Nanobody design against a Gualtarvirus DUF2693 protein

The site on this DUF2693 domain-containing protein from Gualtarvirus posed a mixed chemical problem. Its strands offered backbone hydrogen bonds and aromatic surface, but also carried lysines and arginines, with an aspartate on a neighbouring loop. A binder had to cover the nonpolar parts without stranding the charges.

Target sequence: MELTDTQYIHIRELLRATLKSDTCKVVFIKADGTERIIRCTLDFDIIPEEHYPQTNQEQIIESNDKLKRTAIRVFDVDSLGWRSFKPETVVSINGIKTKDLGIF

Starting nanobody (VHH): EVQLVESGGGLVRAGGSLRLSCAASLRSFNVIIDEMGWFRQDPGKEREFVAAIDTDTGSTSYPDSVKGRFTISKDNARNAVYLQMNNLKPEDTAVYYCAVSLFDLRDIRDVDYWGQGTQVTVSS

Predicted starting complex, target first:
């Protein structure tokens, strides 16, 4: 389902806020249609210091795309590395489906 | 930061084969590469998707123009991918770029890192 710009901003901000406060279980749909489940965080009290970005640019991968709907980069606590996903592909966070978050 | 090093380009006659290689090296912090693959470009045109492989599942994707002739494979230990190009045609002549995404490669807007490019020229 295609998100309006307002819905996109709301879900992106909710996901980022939740990720900044804890380790979260995120389920999202990959481009090949399969689900990926990751335990991830944006809480730097949880992220090992050796994995902190070295510059501001390393935190966010910029696209030349004019749409500005970029992926969220998160730290995967099981694989000990940075991954990304687009907010619109997220099925659930911490077992709560994005459809049930009252944003739609 | 990811640095991509391509090799294997060159001149080959139509019907021949080439194998391109691309190795990814991580620099300052660990990123998990989700897809690696290849694009190609004629001068003055947009880059065209050629092949992608999911580094976790091994799932591959190709456009119809190369399906059955090109095969992408990976070496997870080296963070490397290979493009085996068989039955090459003059229209396959292009600069071939290795590409990496932390999400997917099917949308060029999601490409996170590009290689420098390697020339492939197919003569009749």
């Amino acid at each position: 389902m295609e998100l309006t710009d307002t819905q996109y901003i709301h879900i992106r901000e909710l996901l980022r806020a939740t990720l900044k406060s804890d380790t979260c279980k995120v389920v999202f749909i990959k481009a090949d249609g399969t689900e990926r489940i990751i335990r991830c965080t944006l809480d730097f009290d949880i992220i090992p210091e050796e994995h902190y970005p070295q510059t501001n640019q390393e935190q966010i991968i910029e696209s030349n795309d004019k749409l500005k709907r970029t992926a969220i980069r998160v730290f995967d606590v099981d694989s000990l590395g940075w991954r990304s996903f687009k907010p619109e592909t997220v099925v659930s966070i911490n077992g709560i489906k994005t459809k049930d978050l009252g944003i739609f | 930061e990811v640095q991509l090093v391509e090799s294997g380009g060159g001149l080959v006659r139509a019907g021949g084969s080439l194998r391109l290689s691309c190795a990814a090296s991580l620099r300052s912090f660990n990123v998990i590469i989700d897809e690696m693959g290849w694009f190609r470009q004629d001068p003055g045109k947009e880059r065209e998707f050629v092949a992608a492989i999911d580094t976790d599942t091994g799932s591959t994707s190709y456009p119809d123009s190369v399906k059955g002739r090109f095969t992408i494979s990976k070496d997870n230990a080296r963070n490397a991918v290979y493009l085996q190009m068989n039955n090459l045609k003059p229209e396959d002549t292009a600069v071939y770029y290795c590409a990496v995404s932390l999400f997917d490669l099917r949308d060029i807007r999601d490409v996170d890192y590009w290689g420098q490019g390697t020339q492939v020229t197919v003569s009749s």

Residues are numbered sequentially along each chain, not by an antibody scheme. All structures and effects described here are unverified predictions from a computed model. Each candidate was made from, and compared with, the best design up to that point, called the baseline. Changes always refer to binder residues.

Within the binder's CDR3, Leu102→Gly was predicted to leave affinity about the same. The leucine's backbone had hydrogen-bonded to target Ser84, a bond that needs no side chain. The candidate could not be placed reliably, however, so the bond's survival was uncertain. The starting design remained the baseline.

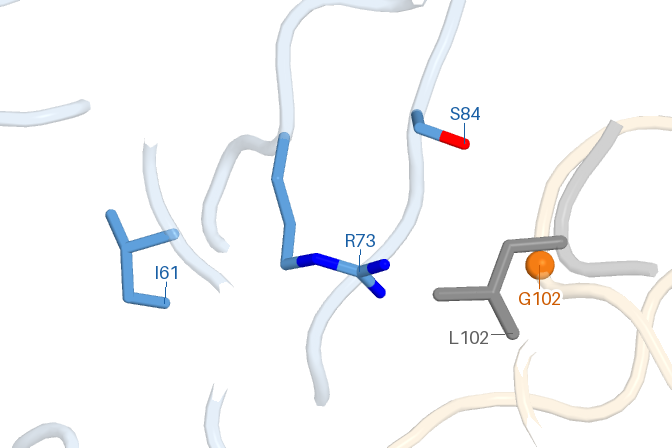
Leu102→Gly near target Ile61, Arg73 and Ser84, with the old side chain in gray, the new one in orange and target residues in blue. In every panel, a dashed line is a polar contact in that particular model; the text counts only contacts that most of the models share.

Arg106→Phe/Asp112→Glu/Tyr113→Leu, all in CDR3, was expected to underperform the baseline. Arg106 had rested against target Ala31, while Asp112 and Tyr113 only grazed target Ile61 and Arg73, respectively. No dependable pose emerged, and the loss could not be assigned to one change.

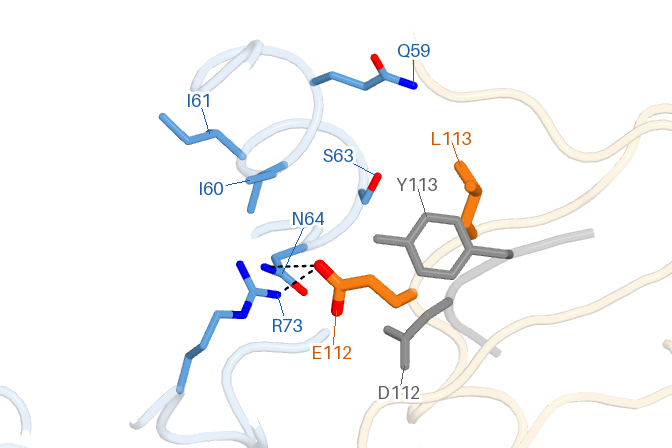
Asp112→Glu/Tyr113→Leu near target Ile61 and Arg73.

Asn30→Ser/Thr57→Ser/Phe103→Thr was expected to strengthen the complex greatly. In CDR1, Ser30 kept the backbone pairing with target Trp82 but gave up asparagine's bond to the target Leu80 backbone. In CDR2, Ser57 gained a hydrogen bond to target Asp32. In CDR3, Phe103 had lain against target Phe28, Phe85 and Lys86; the smaller threonine met Ser84 and Phe85, and binder Leu102 also settled against Ser84. Smaller side chains may have allowed a closer fit, though none was tested alone. All three were carried forward.

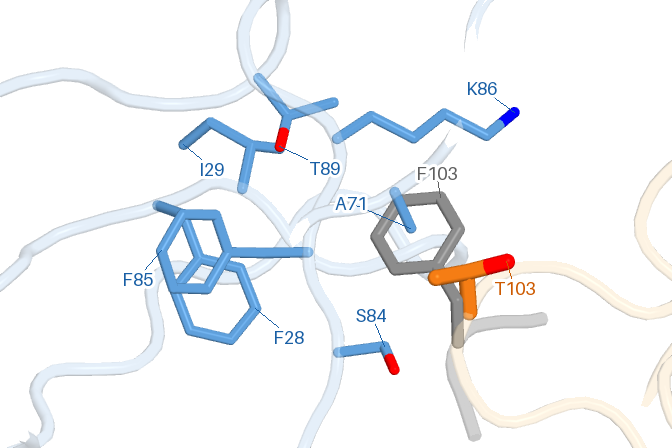
Phe103→Thr among target Phe28, Ser84, Phe85 and Lys86.

Ile32→Glu in CDR1 sharply decreased predicted affinity. The isoleucine had covered target Gly81 and Arg83 while pairing its backbone with Trp82. With glutamate, the model found no convincing arrangement. Despite the nearby arginine, a charge probably suited this nonpolar contact poorly.

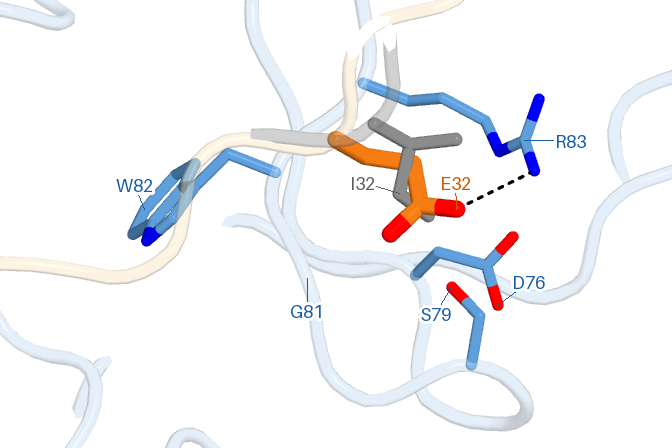
Ile32→Glu beside target Gly81, Trp82 and Arg83.

With Ser30→Gly, the modelled binder underperformed the baseline. The backbone bond to target Trp82 persisted, but binder Leu102 lost its packing against target Ser84. Glycine's flexibility may have made this stretch of CDR1 harder to hold in place.

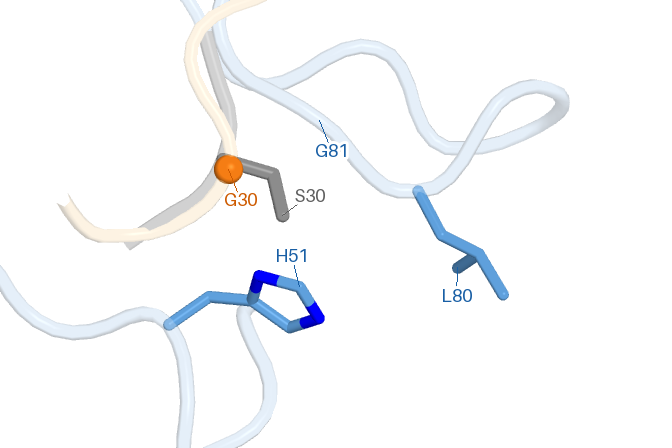
Ser30→Gly near target His51, Leu80 and Gly81.

Ser28→Ala/Phe29→Tyr/Ser59→Pro was expected to weaken the complex substantially. In CDR1, Ser28 had lain against target Gln54, and Phe29 against target Tyr52, Pro53 and Trp82; their replacements made only glancing contacts. Position 59 in CDR2 brushed target Asp32 before and after. New contacts, from binder Ile32 to target Ser79 and binder Asp34 to target Lys30, did not compensate. The loosened aromatic packing was a plausible cause, but was not isolated.

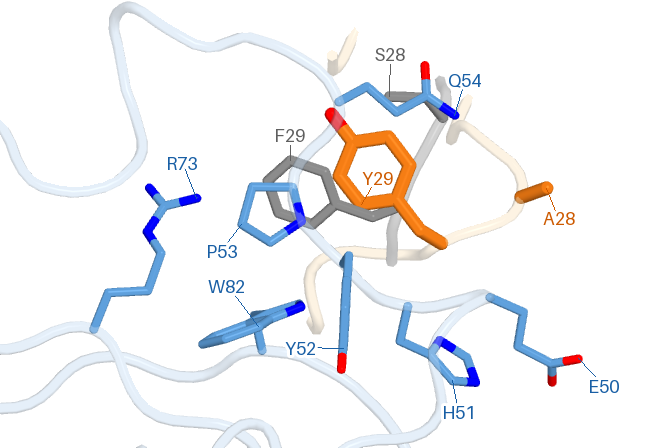
Ser28→Ala/Phe29→Tyr near target His51, Tyr52, Pro53, Gln54 and Trp82.

Asp104→Met in CDR3 decreased predicted affinity. The aspartate had touched target Ala31. In a shifted pose, methionine reached target Phe28, Arg36, Ile38 and Arg83, and both it and binder Leu102 paired backbones with target Ser84. Meanwhile binder Asp54 lost its salt bridge to target Lys30, and Leu102 its packing on Ser84. The new nonpolar contact apparently did not repay the rearrangement.

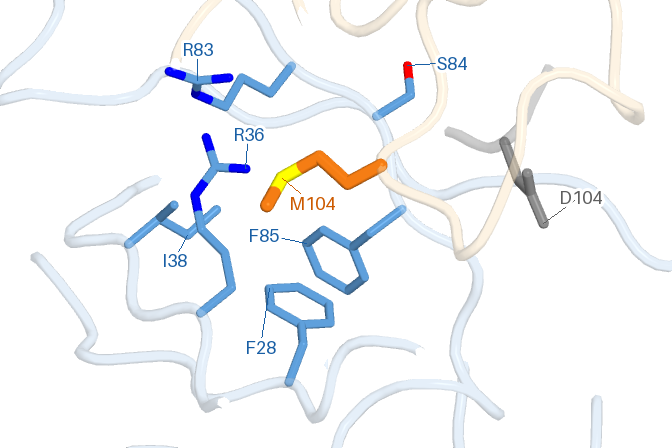
Asp104→Met near target Phe28, Arg36, Ile38 and Arg83, with the old binder laid onto the new pose.

Thr55→Met in CDR2 was predicted to outperform the baseline, although neither side chain made steady contact with the target. Salt bridges appeared elsewhere, from binder Asp34 and Glu35 to target Lys30 and from binder Asp54 to target Arg36. The effect seemed indirect, perhaps through the shape of the loop. Met55 joined the baseline.

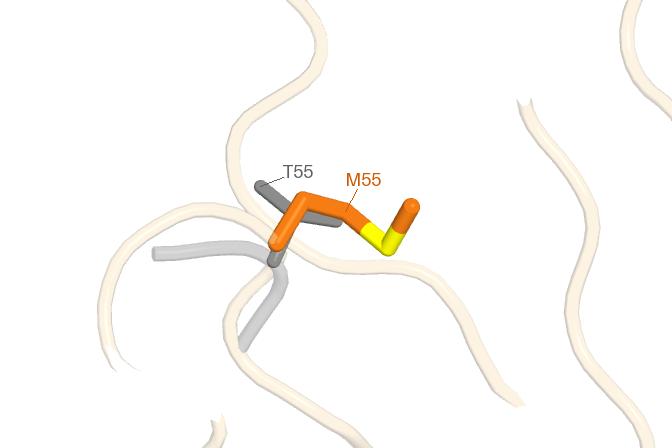
Thr55→Met, with no target residue close enough to be drawn.

Ser28→Met/Ile32→Met/Thr103→Met was expected to weaken the complex severely. The original residues had touched target Gln54, the Gly81 to Arg83 stretch, and Ser84, respectively. Three long, flexible side chains may have fitted these close contacts badly, but with no trustworthy pose their effects could not be separated.

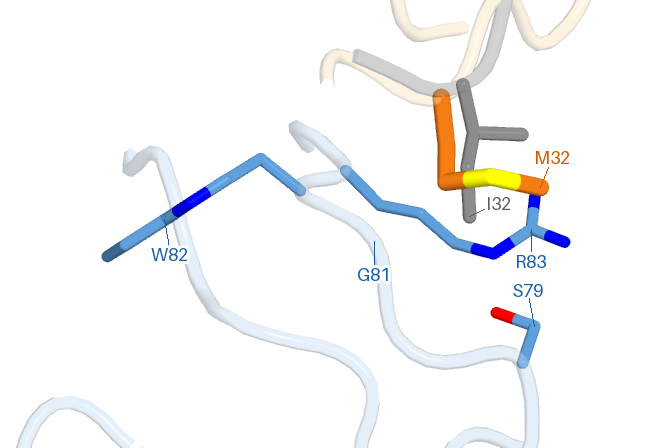
Ile32→Met beside target Ser79, Gly81, Trp82 and Arg83.

Asp34→Gly in CDR1 increased predicted affinity. The aspartate had formed salt bridges with target Lys30 and Arg36, whereas glycine made no lasting contact. The backbone of binder Thr103 gained a hydrogen bond to Lys30. Other binder acids already served these two basic residues, so removing one may have relieved crowding of negative charge. Gly34 was carried forward.

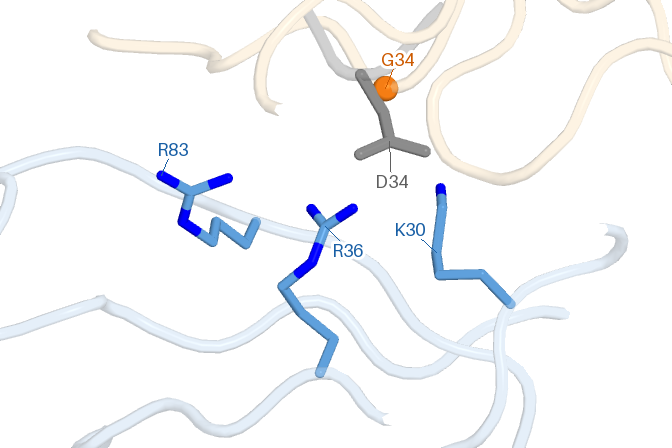
Asp34→Gly near target Lys30, Arg36 and Arg83.

Ser28→Leu/Phe29→Asp/Asp54→Glu fell far below the baseline in the model. Ser28 had hydrogen-bonded to target Gln54, Phe29 had nestled against target Tyr52, Pro53, Arg73 and Trp82, and Asp54 had bridged target Lys30 and Arg36. The candidate could not be positioned with confidence. Putting a charge on a largely aromatic patch was one likely cost among several.

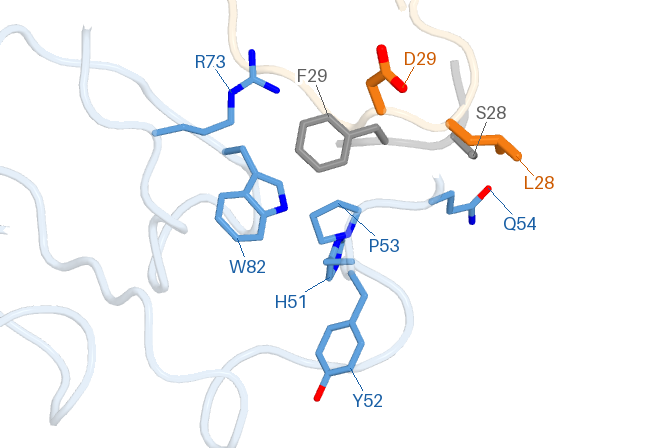
Ser28→Leu/Phe29→Asp near target Tyr52, Pro53, Gln54 and Trp82, with the variant laid onto the earlier design's pose.

Asp54→Tyr in CDR2 was expected to weaken the complex greatly. Tyrosine lay against target Lys30 and Asp32 and bonded to the Ala31 backbone, but could not replace aspartate's salt bridges to Lys30 and Arg36. Binder Glu35 and Thr103 also lost their bonds to Lys30, and binder Asp56 its bridge to target Arg83. Asp54 appeared to organize a wider polar network.

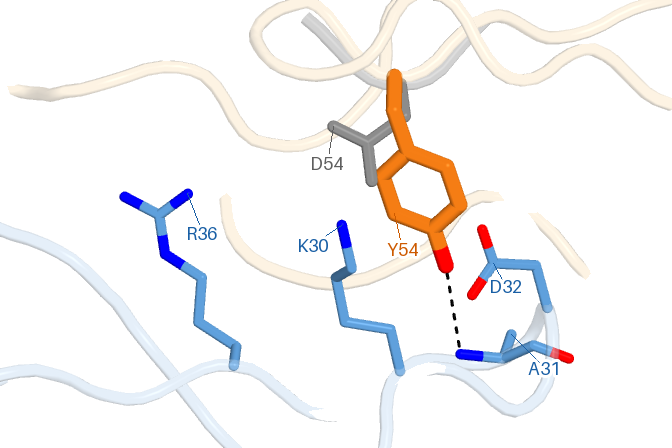
Asp54→Tyr among target Lys30, Ala31, Asp32 and Arg36.

Asp54→Glu, on its own, sharply decreased predicted affinity. Glutamate kept the charge yet only skimmed target Lys30 and Arg36. Binder Glu35 and Asp104 lost contacts with Lys30, and binder Ser59 its bond to target Asp32. Together with the tyrosine result, this suggested that the position needed both aspartate's charge and its short reach.

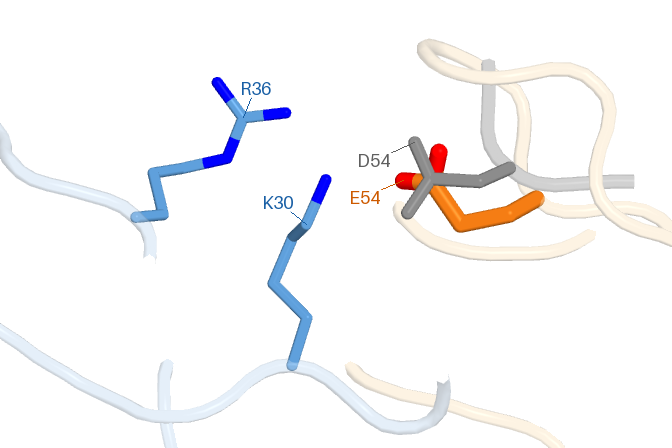
Asp54→Glu beside target Lys30 and Arg36.

With Thr103→Tyr, the binder was predicted to underperform the baseline by a wide margin. Tyrosine retained threonine's backbone bond to target Lys30 and its packing on Ser84, Phe85 and Lys86, and added contacts with target Phe28 and Ile29. Binder Leu102 gained contacts too. However, the links from binder Glu35 to Lys30 and binder Ser59 to target Asp32 disappeared. The ring may have displaced the polar network, consistent with the earlier gain when Phe103 was among the residues replaced.

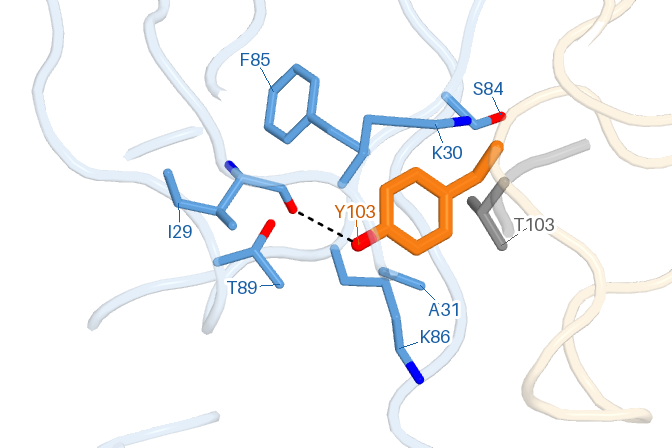
Thr103→Tyr among target Ile29, Lys30, Ser84, Phe85 and Lys86.

Ser28→Lys/Asp56→Tyr/Ser57→Thr was expected to weaken the complex considerably. Ser28 had bonded to target Gln54, Asp56 in CDR2 had bridged target Arg36 and Arg83, and Ser57 had grazed Arg36. No reliable pose was found. Losing an acid that paired with two arginines was a reasonable suspect, though it was not tested alone.

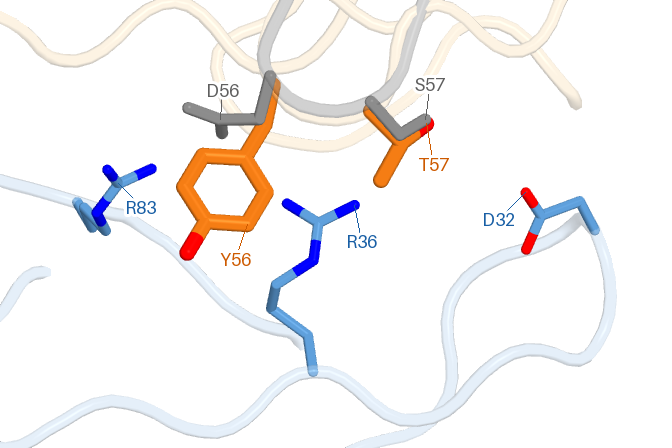
Asp56→Tyr/Ser57→Thr near target Asp32, Arg36 and Arg83, with the variant laid onto the earlier design's pose.

Leu102→Phe decreased predicted affinity. Both side chains touched target Arg73 and Ser84 only lightly. Binder Asp56 gained packing against target Arg36, but binder Asp54 lost its salt bridge to that arginine. Since glycine had been tolerated in the starting design, bulk here seemed to offer little.

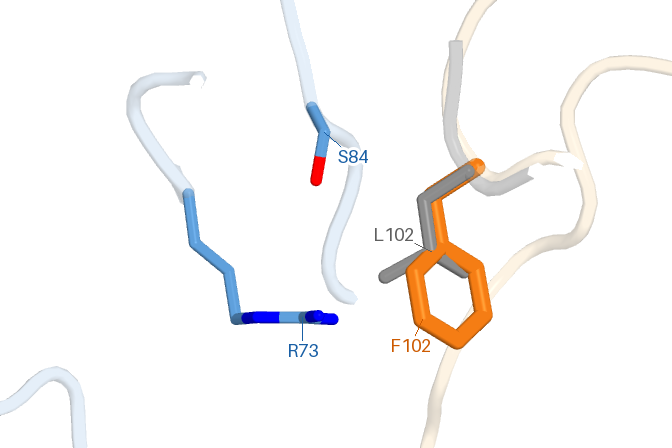
Leu102→Phe near target Arg73 and Ser84.

Ser59→Thr in CDR2 performed like the baseline in the model. Serine's hydrogen bond to target Asp32 gave way to a faint contact, at no evident cost. Threonine preserved a small side chain with a hydroxyl, but Ser59 was retained.

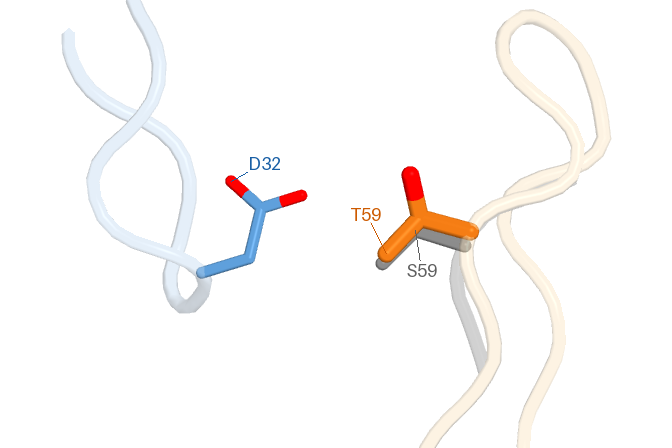
Ser59→Thr beside target Asp32.

Ile32→Tyr was expected to weaken the complex drastically. The isoleucine had fitted against target Gly81, Trp82 and Arg83, and the tyrosine candidate had no credible pose. As with glutamate, a longer side chain with a polar tip probably could not sit there without disturbing the backbone pairing to Trp82.

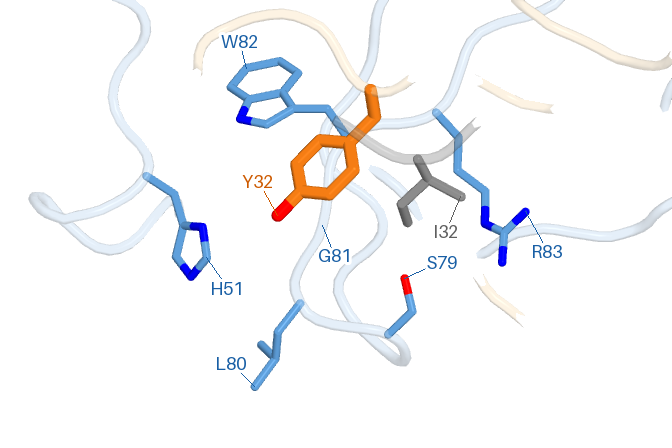
Ile32→Tyr near target Ser79, Gly81, Trp82 and Arg83.

Ser59→Ala greatly decreased predicted affinity. Alanine only brushed target Asp32, where serine had formed a hydrogen bond. Threonine had also lost that bond without penalty, so the contacts did not explain the drop. A hydroxyl may have mattered in some other way.

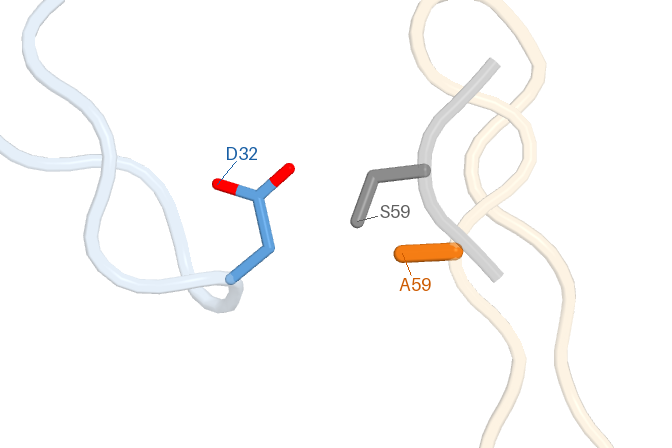
Ser59→Ala beside target Asp32.

The best design overall carried Asn30→Ser/Asp34→Gly/Thr55→Met/Thr57→Ser/Phe103→Thr. It was predicted to bind far better than the start, and its interface was modelled with confidence.

Final sequence: EVQLVESGGGLVRAGGSLRLSCAASLRSFSVIIGEMGWFRQDPGKEREFVAAIDMDSGSTSYPDSVKGRFTISKDNARNAVYLQMNNLKPEDTAVYYCAVSLTDLRDIRDVDYWGQGTQVTVSS

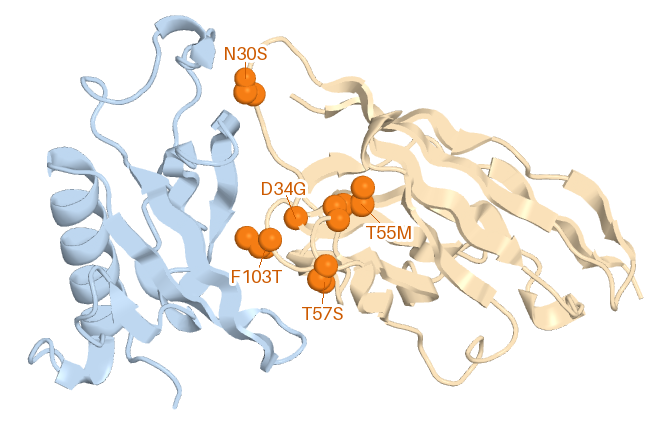
The final complex, with the target in pale blue, the binder in pale orange and side chains that differ from the start as orange spheres.

The predictions favored a binder whose CDR1 paired its backbone with target Trp82 through positions 30 and 32, with serine rather than glycine at 30 and compact, nonpolar isoleucine at 32. Binder Phe29 covered target Tyr52, Pro53 and Trp82, and Ser28 bonded to Gln54, although these two were only changed in combinations.

The target's basic residues were best met by precisely placed acids: Asp54 for Lys30 and Arg36, Asp56 for Arg36 and Arg83, Glu35 and Asp104 for Lys30, and Asp110 for Lys86. The model also preferred a small hydroxyl side chain at binder position 59, threonine at 103, glycine at 34 and methionine at 55, the last two acting without steady contact. It disfavored aromatic rings at 32, 54, 102 and 103, a charge at 32, a longer acid at 54, alanine at 59 and methionine at 104. Added contacts were not predicted to pay when they came at the expense of the salt bridges around target Lys30 and Arg36.